A phenylalanine on one strand of the target, a DUF5659 domain-containing protein from Lactococcus, sat at the heart of this site, ringed by hydrophobic side chains from a nanobody. The structures and outcomes here all came from prediction, and none was measured in an experiment.

Target: MENLKDKMYFCYSNKQKDFLNQKGIASLFSARHAKTNKLFYVFYQSEELGQALTEFTEKKAEFFKNN

Starting nanobody: QVQLVESGGGLVQAGGSLRLACIASGRTSSILIMAWFRQAPGKEREFVAAILWSGGNTYYGESVKGRFTISRDNAKNTVYLQMNRLKPEDTAVYFCAAITPDEDSGYPNEGYVFWGQGTQVTVSS

Predicted complex (target, then binder):
């Protein structure tokens, strides 16, 4: 198993960040890219984060199927 | 691919100050963010401060905001953490971190972190 604490996840979506927060997964900090001023949120990679990201993608896909 | 060497830790009385330094070497042109984290025994590693390598914007954890200042010297590839009004709760091993993107193109969703060896800061009452 790779050491996930040597990896970071960069989140550029406020909706995804809010979903992660609701799952109890907080970003370490947020920043703006100096060149483009794009807001992003930095998270530790983790198995928990990976599972939450998969769930986010599945719920988004299911929502569009039913609406 | 990035090596980090911390210095400046030690024993200090509550209310005192310390200045940590972290010298980066290797592929320093790939660094997006330099940061300080800390870890007390039995606790998870806590974000302390970060500085964008380009542009120099700074970010702080809530528990240190107003007391700690991160800065960098571009010519020396060095980042500093000025720690003022130290409290016993600040006692920890402080780690320098370099955060690099996983690839050179666009805005990747992943990055690597390279850690220094850590330097002990002990604040006595």
């Amino acid at each position: 198993m790779e050491n996930l604490k040597d990896k970071m996840y960069f989140c550029y979506s406020n909706k995804q960040k809010d979903f992660l927060n609701q799952k109890g997964i907080a970003s370490l900090f947020s920043a703006r890219h100096a060149k483009t001023n794009k807001l992003f949120y930095v998270f530790y990679q983790s198995e928990e984060l990976g599972q939450a990201l998969t769930e986010f993608t599945e719920k988004k896909a299911e929502f569009f199927k039913n609406n | 691919q990035v090596q980090l060497v911390e210095s400046g830790g030690g024993l200090v009385q509550a209310g005192g100050s310390l200045r940590l330094a972290c010298i980066a070497s290797g592929r320093t042109s790939s660094i997006l963010i330099m940061a300080w984290f800390r870890q007390a025994p039995g606790k998870e590693r806590e974000f302390v401060a970060a500085i964008l390598w380009s542009g120099g914007n700074t970010y702080y954890g809530e528990s240190v905001k107003g007391r700690f200042t991160i800065s960098r010297d571009n010519a020396k590839n060095t980042v500093y953490l000025q720690m003022n009004r130290l409290k016993p709760e600040d006692t920890a091993v402080y780690f320098c971190a370099a955060i690099t993107p996983d690839e050179d193109s666009g805005y990747p969703n992943e990055g690597y972190v390279f850690w220094g060896q850590g330097t002990q800061v002990t604040v006595s009452s």

Numbering runs sequentially along each chain, with no antibody scheme. That phenylalanine, the target's F29, touched the binder's I33, F47, A50 and I99, while CDR3 paired backbone to backbone with the target's D6, M8 and F10. Each step edited the best design so far, the parent sequence, and was compared with it.

## Step 1: position 59

Swapping Y to D at position 59, in CDR2, gave a better predicted binder and a new parent sequence. The tyrosine had touched the target's A31 and hydrogen-bonded to the R32 backbone. The shorter aspartate met F29 and the S30 backbone instead, while the binder's N57 took over bonding to R32, which may explain the gain.

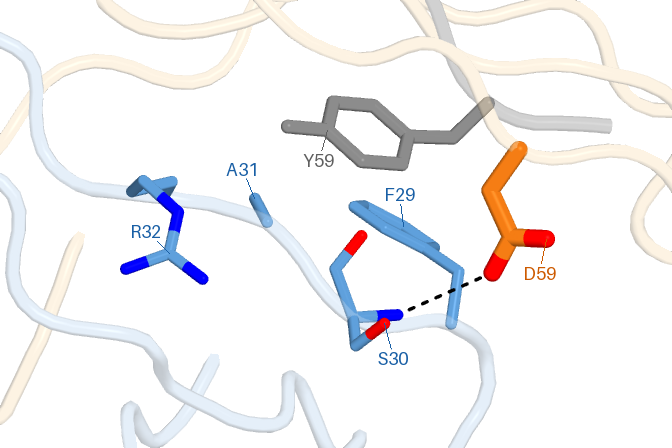
Y to D at position 59 near the target's F29, S30, A31 and R32, with the old side chain gray, the new one orange and target residues blue. Throughout, dashed lines are the polar contacts of just the one model drawn; the text counts only contacts that most of the models share.

## Step 2: position 33

With I to L at position 33, in CDR1, the design was predicted to bind far worse. Isoleucine had rested against the target's F29 and F40, but the variant could not be placed reliably. Leucine is equally greasy and branches farther out, so shape probably mattered.

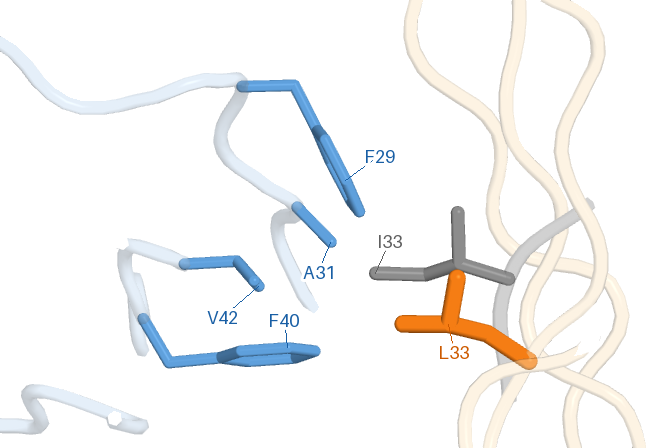
I to L at position 33, with the target's F29, A31, F40 and V42.

## Step 3: position 112

Changing Y to R at position 112, in CDR3, was predicted to destabilize the complex greatly. The ring had lain along the target's K7, and arginine left no trustworthy binding arrangement. A positive charge beside that lysine was a plausible cause.

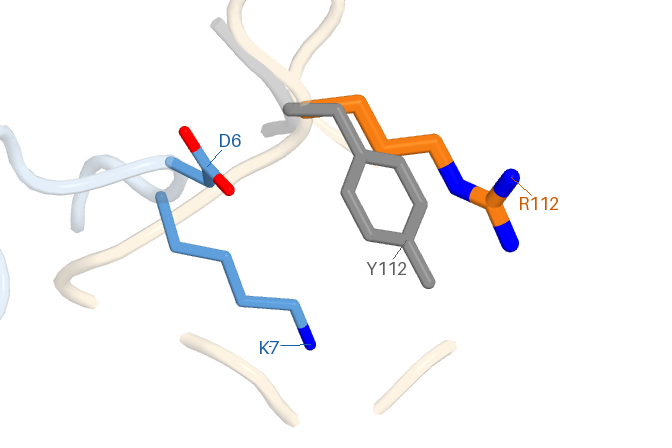
Y to R at position 112, overlaid on the earlier design's pose beside the target's D6 and K7.

## Step 4: positions 109, 111 and 112

Together, N to L at position 109, G to T at position 111 and Y to N at position 112 made a far poorer predicted binder. These CDR3 residues had bonded to the target's F10 and M8 backbones and touched Y9 and K7. The variant's placement was uncertain, and no single swap could be blamed.

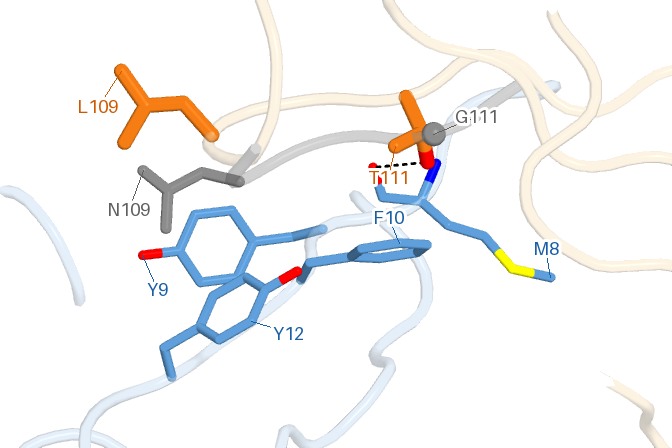
N to L at position 109 and G to T at position 111, with the target's M8, Y9, F10 and Y12.

## Step 5: position 113

The swap of V to I at position 113, in CDR3, was predicted to bind worse. Valine had paired with the target's D6 backbone and touched D6 and M8. Isoleucine paired with E2 and touched L4, K7 and M8. The binder shifted, and its I99 lost the target's F29, a likely cost.

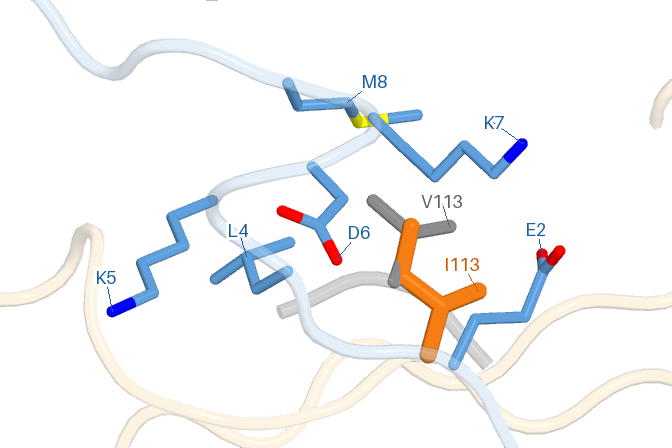
V to I at position 113, with the target's E2, L4, K5, D6, K7 and M8.

## Step 6: position 109

Replacing N with D at position 109 yielded a much poorer predicted binder. Asparagine had leaned on the target's Y9 and bonded to the F10 backbone, whereas aspartate gave no dependable placement. Its side chain is similar in size but charged and unable to donate a hydrogen bond, suggesting that the amide was needed.

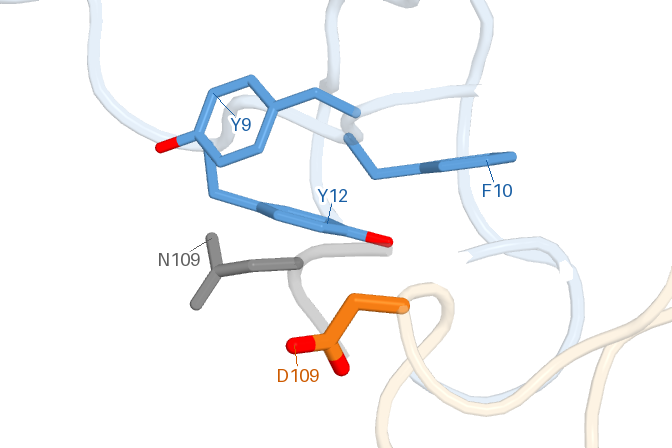
N to D at position 109, with the target's Y9, F10 and Y12.

## Step 7: positions 52, 113 and 114

Combining L to N at position 52, V to I at position 113 and F to I at position 114 was predicted to stabilize the complex, and this became the parent sequence. In CDR2, N52 kept leucine's contact with the target's A34 and added a bond to the R32 backbone. In CDR3, I113 now held the D6 pairing, and I114 reached N3, where phenylalanine had made no lasting contact. The binder's D59 lost its hold on F29 and S30. This step alone could not apportion credit.

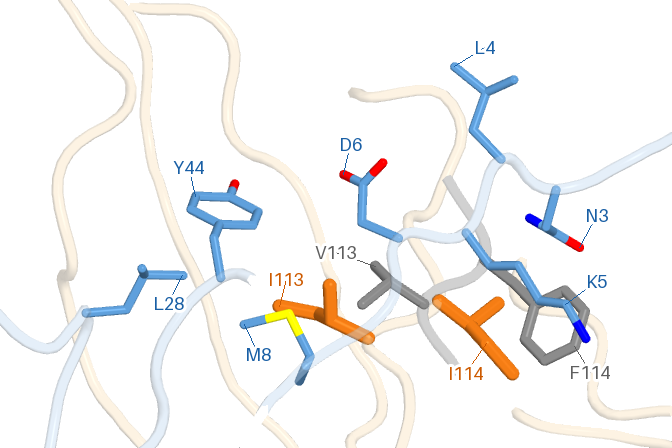
V to I at position 113 and F to I at position 114, with the target's N3, L4, K5, D6, M8, L28 and Y44.

## Step 8: position 110

Going from E to T at position 110, in CDR3, gave a poorer predicted binder. Both residues only grazed the target's M8, F10 and Q45, with threonine also brushing K7. The cost may have been indirect, since the binder's L32 lost the target's H33 and its N109 lost Y12.

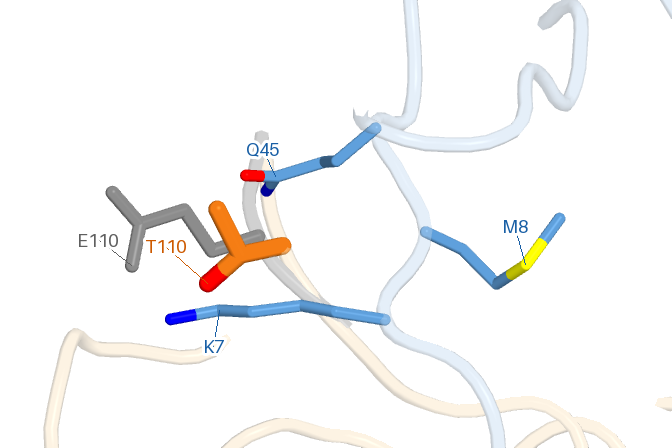
E to T at position 110, with the target's K7, M8 and Q45.

## Step 9: position 112

A swap of Y to H at position 112 left predicted binding about level, so the parent sequence stayed. Tyrosine had touched the target's K5 and K7, and histidine kept only K7, amid gains and losses elsewhere. A smaller ring apparently sufficed against the lysine.

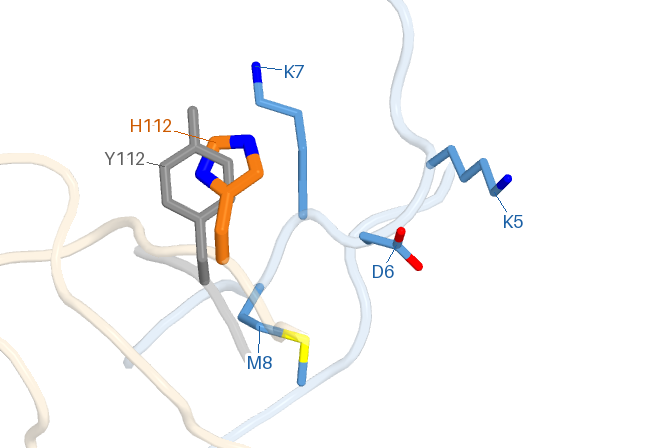
Y to H at position 112, with the target's K5, D6, K7 and M8.

## Step 10: position 113

Returning I to V at position 113 was predicted to weaken the complex. Valine kept the backbone pairing and the contact with the target's M8, but no longer nestled against D6. Isoleucine's extra carbon therefore seemed useful alongside N52 and I114, although it had hurt without them.

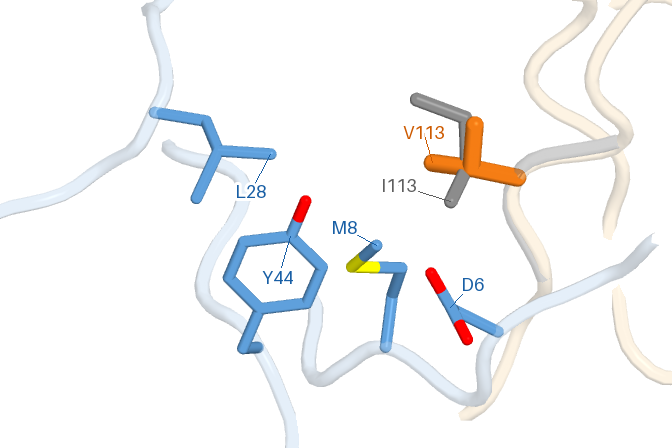
I to V at position 113, with the target's D6, M8, L28 and Y44.

## Step 11: position 112

The design with Y to D at position 112 was predicted to bind worse. Aspartate formed a salt bridge with the target's K7 but gave up the ring's contact with K5, and the binder's N109 lost Y9. A charge pair, which competes with water, seemingly could not replace an aromatic face.

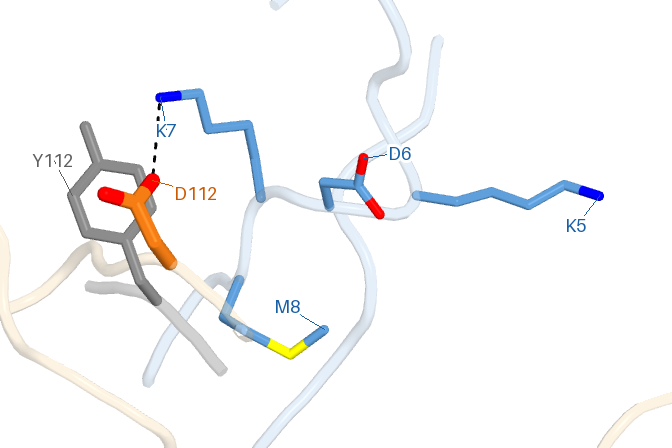
Y to D at position 112, with the target's K5, D6, K7 and M8.

## Step 12: position 100

Changing T to F at position 100, in CDR3, made a poorer predicted binder. Both side chains merely skimmed the target's F10, so the contacts did not explain the loss.

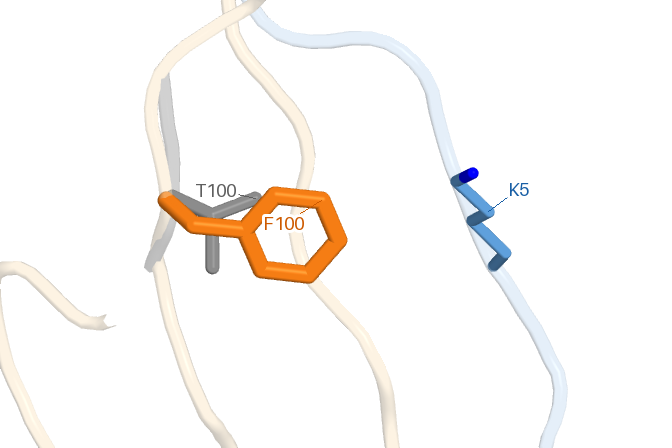
T to F at position 100, with the target's K5.

## Step 13: position 29

With S to R at the binder's position 29, in CDR1, predicted binding was essentially unchanged, and the swap was not kept. Either residue only brushed the target's K35, as expected of a peripheral position.

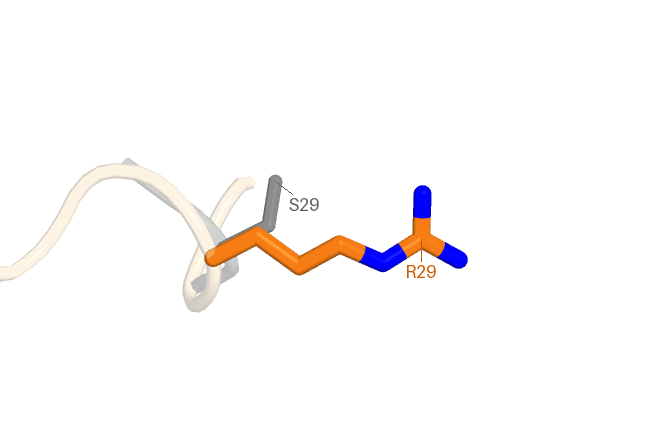
S to R at the binder's position 29, with no target residue near enough to draw.

## Step 14: positions 111, 112 and 114

The combination of G to Y at position 111, Y to D at position 112 and I to Q at position 114 was predicted to bind far worse. Y111 kept the pairing with the target's M8 and added contact with F10, and D112 again bridged to K7. However, Q114 lost N3 and the binder shifted. D112 alone had cost less, so the other swaps probably contributed.

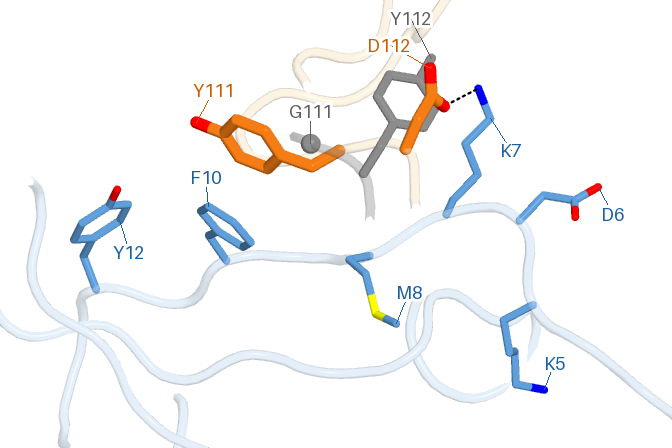
G to Y at position 111 and Y to D at position 112, with the target's K5, D6, K7, M8, F10 and Y12.

## Step 15: positions 29, 32 and 99

Swapping the binder's S to L at position 29, L to F at position 32 and I to L at position 99 was predicted to destabilize the complex severely. In CDR1, L29 made no stable contact, and F32 traded the target's H33 for F10 and F40. In CDR3, L99 added the target's F40 and V42 to F10 and F29. Yet the binder's N52 lost its R32 bond, so the added hydrophobic contact may have disturbed the overall fit.

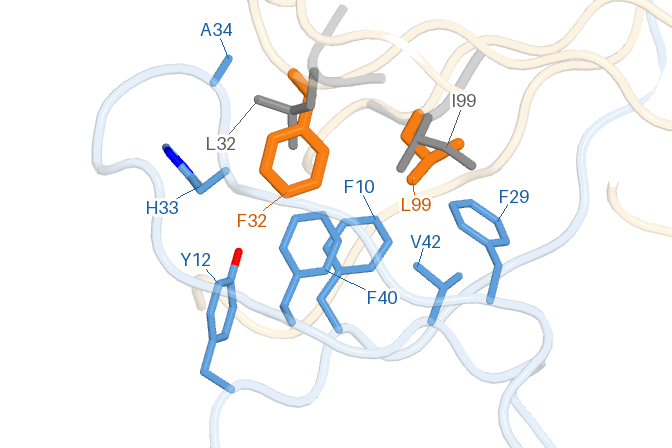
I to L at position 99 and L to F at position 32, with the target's F10, Y12, F29, H33, A34, F40 and V42.

## Step 16: position 59

Restoring D to Y at position 59 produced a better predicted binder, which was kept. By then aspartate only grazed the target's S30. Tyrosine regained A31 and the R32 backbone bond, and the binder's W115 gained contact with Y44. Aspartate's earlier advantage had apparently depended on its surroundings.

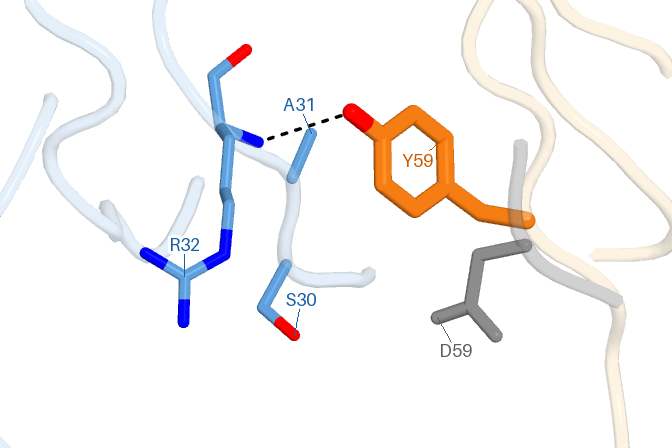
D to Y at position 59, with the target's S30, A31 and R32.

## What the predictions favored

The best design came from step 16 and was predicted to bind far better than the start, with a confidently modelled interface. It differed only by N52, I113 and I114.

Final nanobody: QVQLVESGGGLVQAGGSLRLACIASGRTSSILIMAWFRQAPGKEREFVAAINWSGGNTYYGESVKGRFTISRDNAKNTVYLQMNRLKPEDTAVYFCAAITPDEDSGYPNEGYIIWGQGTQVTVSS

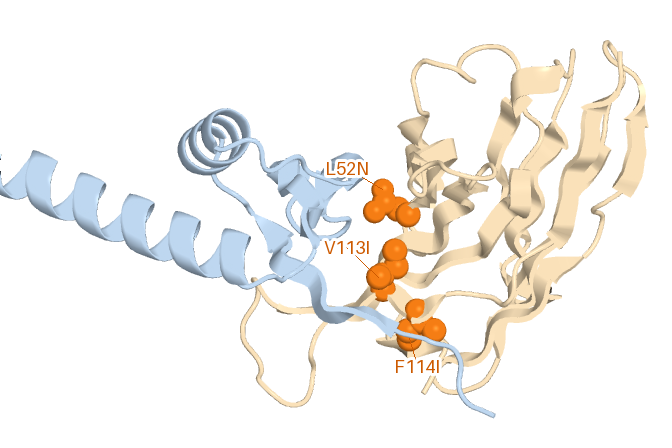
The whole final complex, with the target pale blue, the binder pale orange and side chains changed from the start as orange spheres.

The predictions favored a CDR3 paired with the target's D6, M8 and F10 backbone, using asparagine at 109 and an aromatic ring at 112 against K7. Glycine at 111 was retained, though never varied alone. Isoleucines at 113 and 114 suited the target's D6, M8 and N3 when accompanied by N52.

Around the target's F29, the binder's I33, F37, F47, A50 and I99 supplied a hydrophobic cover, with isoleucine strongly preferred to leucine at 33. Nearby, the binder's N52 and Y59 offered hydrogen bonds to the target's R32 backbone.

The predictions argued against charged residues at 112, aspartate at 109, threonine at 110 and phenylalanine at 100. They also cautioned against judging a swap without its neighbors, since the preferences at 59 and 113 both reversed as the binder changed.